# Reading the interface between a minibinder and SseB

The target was SseB, a bacterial protein. Its binding site spread across exposed strands and the helices and loops around them, mixing hydrophobic patches with many acidic side chains. The binder, a 68-residue miniprotein, paired its own strands with those of the target through backbone hydrogen bonds.

Target sequence: MADILPVQEVMIEQGSALLLSVPENKPDAVLDALTGVFKQHKPVRRAFWVMAAEKNNTVPDEPVLLIVLELNEEQEVDTVIRQAAEAAMEHLADGEHIDFCLLNPDENDGLTHFLTQHTQAFYQRRLGGWLRNAIPVTEA

Starting binder sequence: EIYELELNLEEPQILRLEPILDEKNKKVIGWKIYLGDKLIAERYNAYPSEVRIFPNGIDSTVRKVEEQ

Here is the predicted structure of the unmutated complex.
């Protein structure tokens, strides 16, 4: 099957870095498609986007759309990402890439700090409103 | 504006890349990226062997890059 396509290994050296940006021109078609998928998956809490490029890359390197998910259940990660990718690829040009990873809850993490300080989630599940509807109270 | 995310590595780390196959067409459509046994990222719509650094699971520091 993929017997000749072995798992590859890549070494991350000391001093490695990424360049991050959030251009004003949002990839709305992709983000809307992703939002449609994430609404169907309760474990997805927030989603962020950023353009990322490797610093000092020796091969041709264009910024890649990186989607960062806050997701509470690791068992569902692969399913959510696969469905999201399939929806998003309908809106990508040939040669465009989309990457997915999980949000580190530690605010000292550099990526988490950047996303929470310098961007806004393009998707956020409304827990408070859902909870109000689920708890029988006088009329709310 | 551009920000730099520097990875604070005390020693080199190894990412393991596993191909994602479209079973019907036997085509590689992406890569799963592992740090040790932990899945940290997935990349789609990429050609084989193209690799990127992912910051997940690695301490990192972010700073604004000042442009002229």
């Amino acid at each position: 099957m993929a017997d000749i396509l072995p798992v590859q290994e890549v070494m991350i050296e000391q001093g490695s870095a990424l360049l991050l940006s959030v251009p004003e021109n949002k990839p709305d078609a992709v983000l809307d498609a992703l939002t449609g998928v994430f609404k169907q998956h309760k474990p997805v809490r927030r989603a962020f986007w950023v353009m990322a490029a490797e610093k000092n890359n020796t091969v041709p390197d264009e910024p890649v759309l990186l989607i960062v998910l806050e997701l509470n259940e690791e068992q569902e990660v692969d399913t959510v990402i696969r469905q999201a990718a399939e929806a998003a690829m309908e809106h990508l040009a040939d040669g465009e890439h989309i990457d997915f990873c999980l949000l580190n809850p530690d605010e000292n993490d550099g990526l988490t700090h950047f996303l929470t300080q310098h961007t806004q989630a393009f998707y956020q599940r409304r827990l408070g409103g859902w909870l109000r509807n689920a708890i029988p109270v006088t009329e709310a | 504006e551009i920000y730099e995310l520097e990875l604070n590595l005390e020693e080199p780390q190894i990412l393991r890349l596993e191909p994602i196959l479209d079973e019907k067409n036997k085509k590689v459509i992406g890569w799963k990226i592992y740090l040790g046994d932990k899945l940290i990222a997935e990349r789609y719509n990429a050609y084989p062997s193209e690799v990127r650094i992912f910051p997940n699971g690695i301490d990192s520091t972010v700073r604004k890059v000042e442009e002229q």

All structures and outcomes described here came from computation, and none was measured in the laboratory. Each variant made one change to the incumbent, the best binder design up to that point.

## The second strand and the long loop

The first variant, p.Leu15Gln, was a better predicted binder than the starting design and became the incumbent. In the binder's second strand, glutamine kept leucine's backbone hydrogen bond with target Val10 and its contact with target Ile12. Elsewhere, binder Ala41 came to rest against target Cys101. A polar side chain may have suited a partly exposed position, but the unchanged local contacts did not explain the gain.

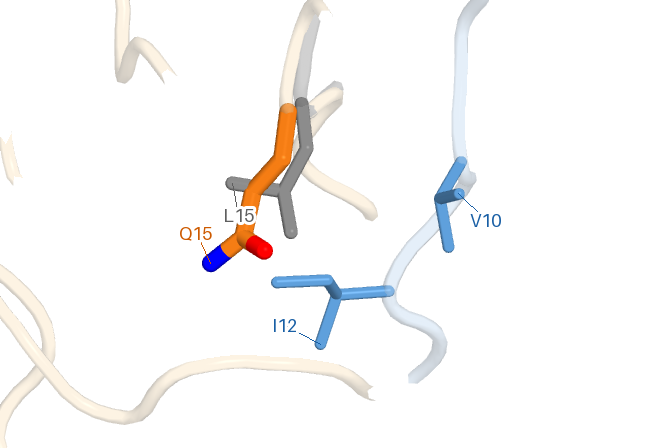
The p.Leu15Gln change beside target Val10 and Ile12, with the old side chain in gray, the new one in orange and target residues in blue. These views use one predicted model apiece and draw its polar contacts as dashes; the text goes by what most predictions agree on, which may be fewer bonds.

With p.Arg52Val came a predicted loss, so arginine stayed. From the long loop after the binder's fourth strand, it had lain against target Glu54 and Val64, formed a salt bridge with Asp61 and hydrogen-bonded to the Glu62 backbone. Valine kept only the Val64 contact. Although binder Pro55 now touched target Leu111, this acidic patch probably suited a long, positive side chain better.

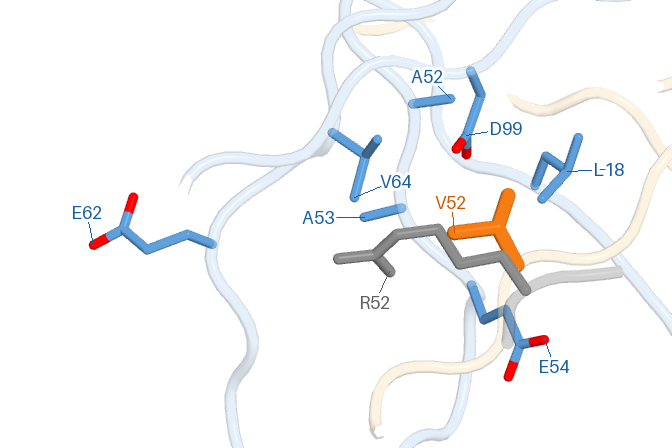
The p.Arg52Val change near target Glu54, Glu62 and Val64.

Earlier in that loop, p.Asn45Arg left predicted binding about the same and was not kept. Both residues touched target Met89 and made a backbone hydrogen bond to His97. Arginine also reached target Leu92 and exchanged a hydrogen bond to the Glu96 backbone for one to that of Ala93, apparently an even trade.

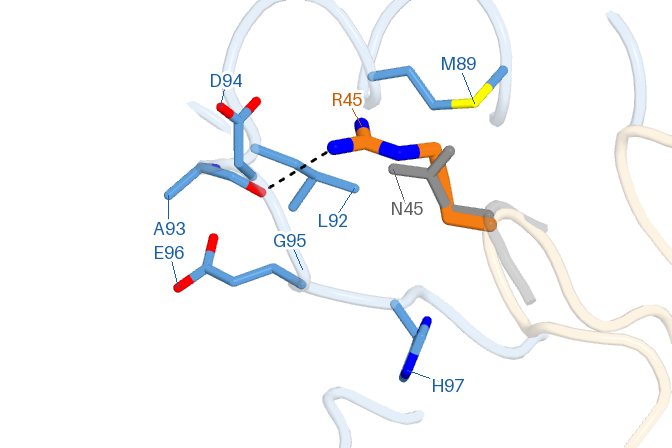
The p.Asn45Arg change among target Met89, Leu92, Ala93, Glu96 and His97.

Back in the second strand, p.Arg16Val was computed to be roughly neutral, and the incumbent stood. Arginine and valine alike only grazed target Val7, Gln8 and Glu9. Unlike binder Arg52, this arginine seemed to have little to lose.

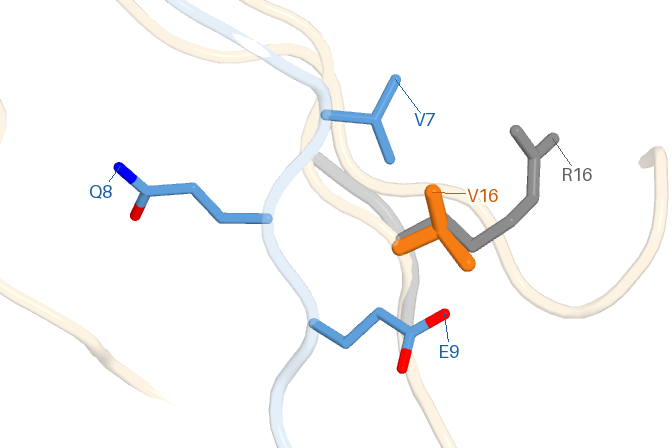
The p.Arg16Val change alongside target Val7, Gln8 and Glu9.

The charge reversal p.Glu18Lys, in the same strand, made no clear difference to predicted binding and was dropped. Glutamate had brushed target Val7, while lysine found no lasting partner. Binder Arg16 gained a salt bridge with target Glu9, perhaps offset by contacts lost at binder Pro19 and Arg52.

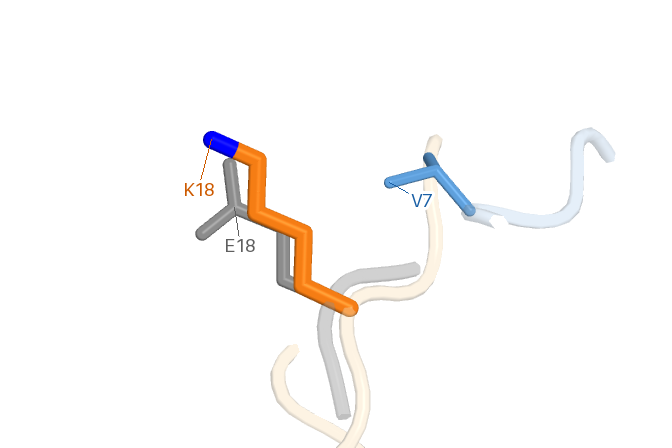
The p.Glu18Lys change near target Val7.

## The first strand and its adjoining loop

The p.Tyr3Met variant was far less likely to bind, by the model, and was discarded. In the binder's first strand, tyrosine had nestled against target Phe114 and His118 and hydrogen-bonded to the histidine. Methionine retained Phe114 and the backbone pairing with target Leu20 but lost His118 altogether, and contacts at binder Leu17, Trp31 and Ala41 also disappeared. A flexible thioether apparently could not replace a flat ring carrying a hydroxyl group.

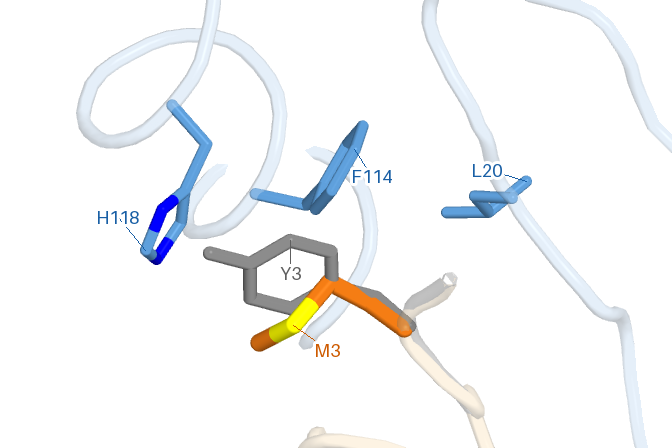
The p.Tyr3Met change with target Leu20, Phe114 and His118.

In the following loop, p.Glu11His brought neither a predicted gain nor a loss, so glutamate remained. Either side chain merely skimmed target Gln14, which suggested that this position contributed little to the interface.

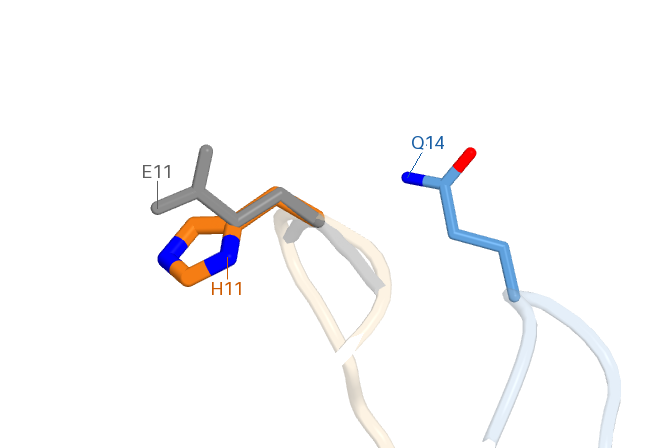
The p.Glu11His change next to target Gln14.

## The strands facing a target helix

The p.Glu42Met variant was about as likely to bind as the incumbent, by the model, and did not replace it. Methionine removed a negative charge near target Asp78 while preserving the fourth strand's contact with target Ile81 and backbone pairing with Phe100. Any relief may have been cancelled elsewhere: binder Lys32 ended up near the likewise positive target Arg82, and binder Glu10 and Tyr44 lost contacts.

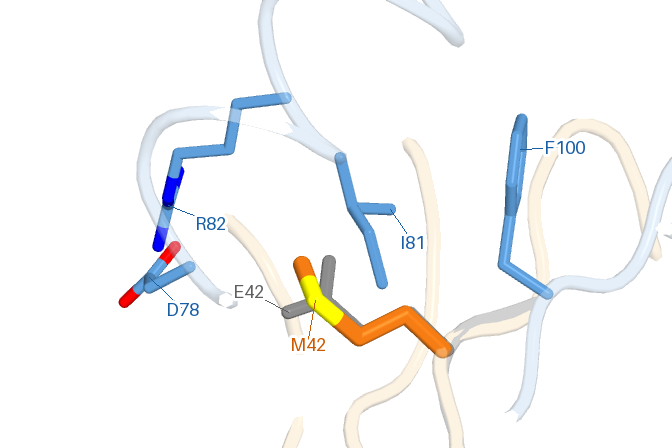
The p.Glu42Met change among target Asp78, Ile81, Arg82 and Phe100.

Predicted binding also held level with p.Ile29Leu, which was not adopted. This third-strand isoleucine had only just reached target Arg82, and leucine made no consistent contact. A salt bridge appeared between binder Arg52 and target Asp99, without evident benefit.

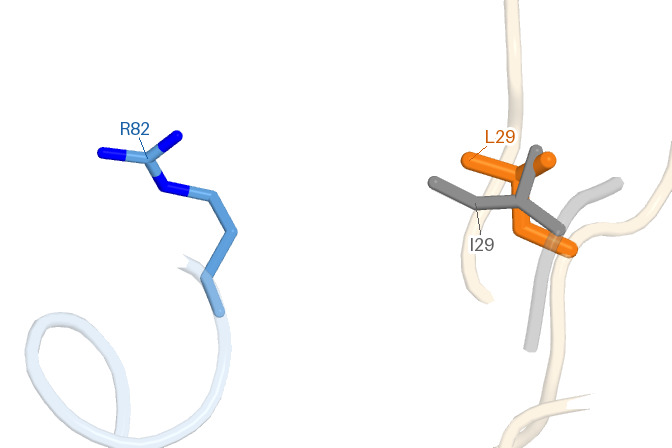
The p.Ile29Leu change near target Arg82.

## The long loop along a target strand

The change p.Phe54Pro was computed to be unfavorable and was set aside. Phenylalanine had rested against target Asp99, whereas proline held no stable contact, and binder Arg52 and Leu9 lost touch with target Val64 and Glu13, respectively. Besides removing the aromatic ring, proline restricts the backbone and may have disturbed the loop's shape.

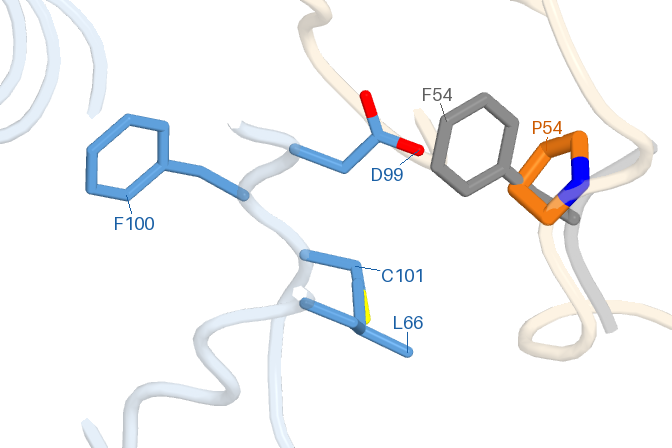
The p.Phe54Pro change beside target Leu66, Asp99, Phe100 and Cys101.

Farther along the loop, p.Asn56Phe gave a poorer predicted binder, leaving the incumbent in place. Asparagine had touched target Cys101 and hydrogen-bonded to the Leu102 backbone. Phenylalanine spread across target Cys101, Leu102 and Asn104 but could not form that bond, and binder Ala41 and Ile53 lost contacts. The wider footprint seemingly did not repay the missing polar interaction.

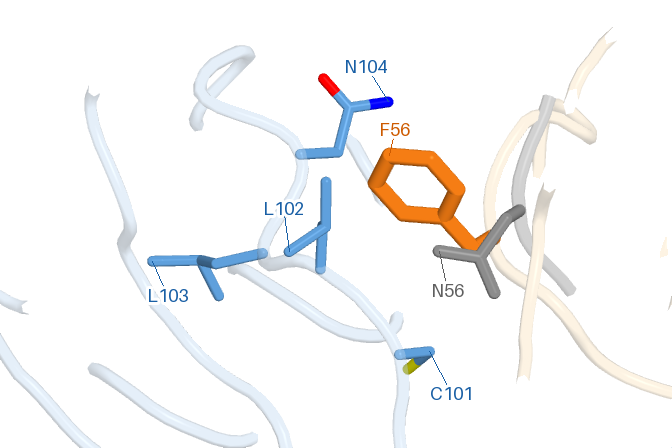
The p.Asn56Phe change against target Cys101, Leu102 and Asn104.

## The target's leucine patch

In the binder's first strand, p.Leu5Arg caused a large predicted loss and was rejected. Leucine had sat among target Leu18, Leu20, Gly110 and Leu111. Arginine kept the backbone pairing with Leu18, but its packing was limited to Leu20 and Leu111. Binder Ile53 and Ser60 also lost hydrogen bonds, and binder Val62 parted from target His113. The likely cost was placing a charged group, which prefers water, into a hydrophobic patch.

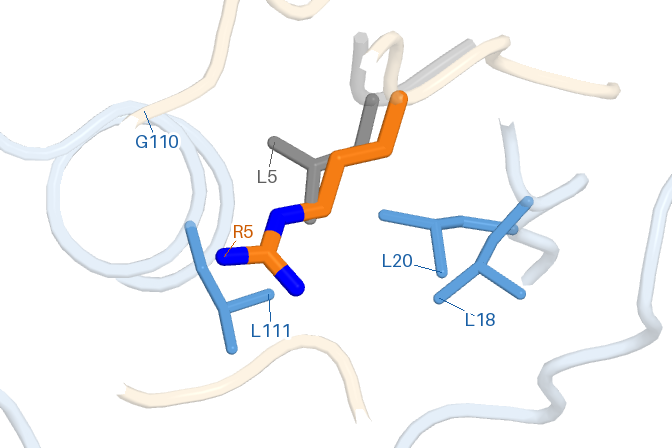
The p.Leu5Arg change among target Leu18, Leu20, Gly110 and Leu111.

## The long loop and the fifth strand

The loop change p.Pro48Ala had essentially no computed effect and was not carried forward. Neither residue engaged the target consistently, and the rigidity of proline appeared dispensable here.

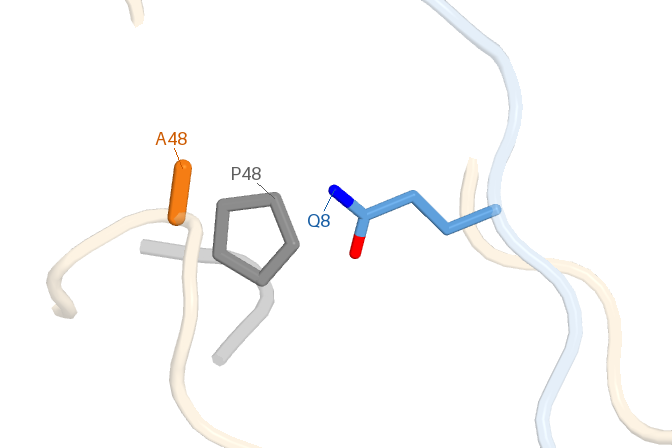
The p.Pro48Ala change with target Gln8.

Shortening a nearby side chain through p.Glu50Asp made the design less likely to bind, by the model, so glutamate was retained. It had no persistent contact in the incumbent, although it had hydrogen-bonded to target His97 in the starting design. Aspartate lay against that histidine, and binder Pro55 met target Leu111. These added contacts did not account for the loss.

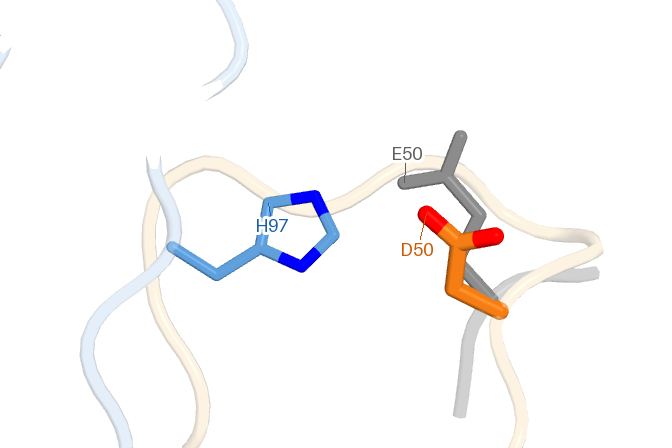
The p.Glu50Asp change beside target His97.

The p.Asn56Asp variant registered a predicted loss and was not kept. Aspartate touched target Leu102 but gave up asparagine's hydrogen bond to that residue's backbone, along with the Cys101 contact. The two side chains are similar in shape, so the cause may have been that a carboxylate cannot donate a hydrogen bond, or that it added negative charge near an acidic target loop.

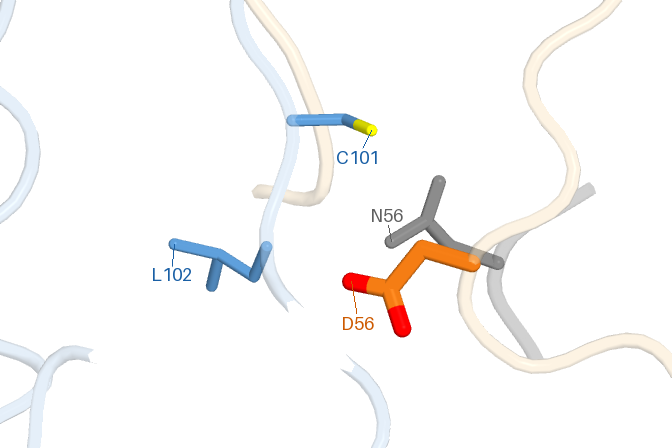
The p.Asn56Asp change next to target Cys101 and Leu102.

In the fifth strand, p.Val62Asn was computed to be unfavorable, and valine stayed. It had fitted against target Gly110, His113 and Phe114. Asparagine still touched Phe114 and added a hydrogen bond to the Gly110 backbone, but lost the other packing. A nonpolar, branched side chain probably suited both the binder strand and the target helix better.

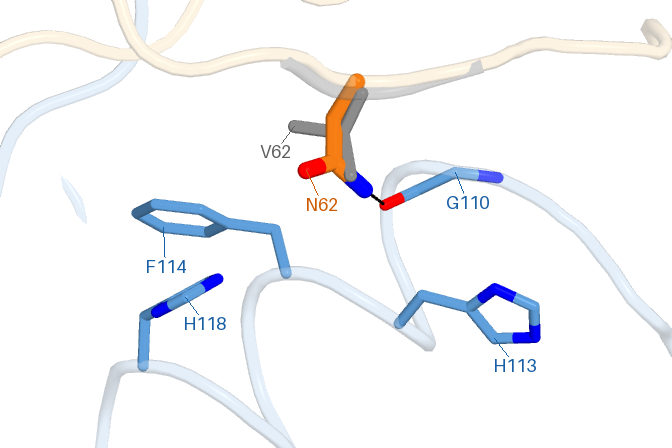
The p.Val62Asn change facing target Gly110, His113 and Phe114.

The loop change p.Asn56Ser produced a predicted gain, and this variant, which also carried Gln15, became the incumbent. Serine preserved the hydrogen bond to the target Leu102 backbone and leaned on Leu102 instead of Cys101. Binder Ile40 gained backbone pairing with target Leu102, and binder Leu39 and Pro55 met target Val77 and Cys101, respectively, though binder Tyr44 left target Ile81. Serine plausibly let the surfaces settle closer while keeping the bond that phenylalanine and aspartate had both lost.

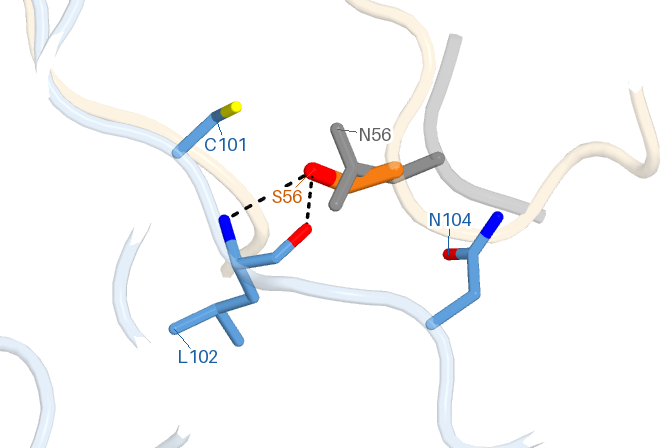
The p.Asn56Ser change with target Cys101, Leu102 and Asn104.

Against this incumbent, p.Ser60Thr was a comparable predicted binder and was not adopted. Threonine reproduced the fifth-strand serine's hydrogen bonds with target Asp109, Gly110 and Leu111, consistent with their shared hydroxyl group. Elsewhere, binder Leu9 gained a backbone hydrogen bond to target Gln14, while binder Leu5 lost contact with target Gly110.

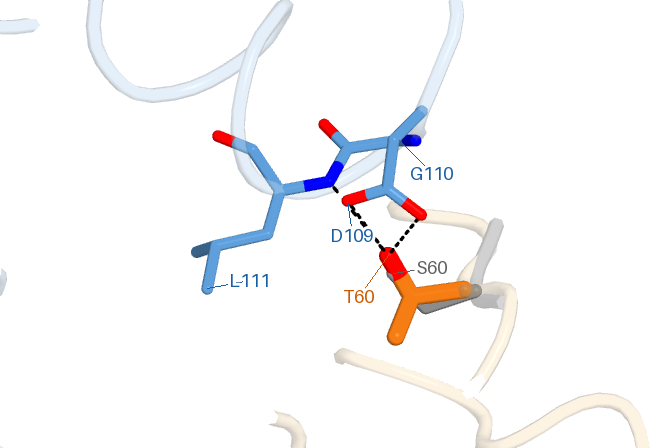
The p.Ser60Thr change beside target Asp109, Gly110 and Leu111.

## The interface as a whole

The best design combined p.Leu15Gln and p.Asn56Ser. It was a far better predicted binder than the starting design, and its interface was modelled with confidence.

Final binder sequence: EIYELELNLEEPQIQRLEPILDEKNKKVIGWKIYLGDKLIAERYNAYPSEVRIFPSGIDSTVRKVEEQ

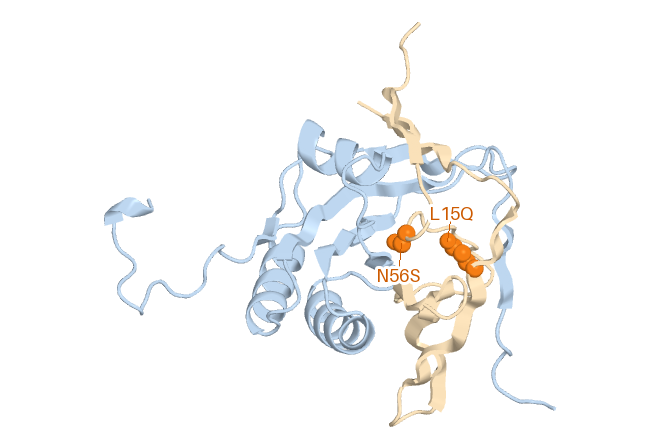
The whole final complex, with SseB in pale blue, the binder in pale orange and the changed side chains, Gln15 and Ser56, as orange spheres.

The predictions favored a binder that paired its strands with those of SseB and covered the hydrophobic surface beside them. Among the binder positions tested, Tyr3 and Leu5 mattered most: a hydrogen-bonding aromatic ring against target Phe114 and His118, and an aliphatic side chain in the target's leucine patch. Binder Val62 supported them with compact nonpolar packing.

In the binder's long loop, the predictions favored a long positive side chain at position 52, phenylalanine over proline at 54, glutamate over aspartate at 50, and a small, neutral hydrogen-bonding residue at 56. Glutamine was preferred to leucine at binder position 15, for no clear structural reason, and either serine or threonine served at 60. The lightly engaged positions 11, 16, 18, 29 and 48 tolerated the changes tried, as did 42 and 45, where backbone hydrogen bonds survived.

By the same predictions, the things to avoid were charge in the leucine patch, loss of the ring and hydroxyl at binder position 3, a short nonpolar residue at 52, bulk or negative charge at 56, and a polar amide at 62. Added contacts alone did not reliably improve predicted binding, especially when they displaced an interaction already suited to that part of SseB.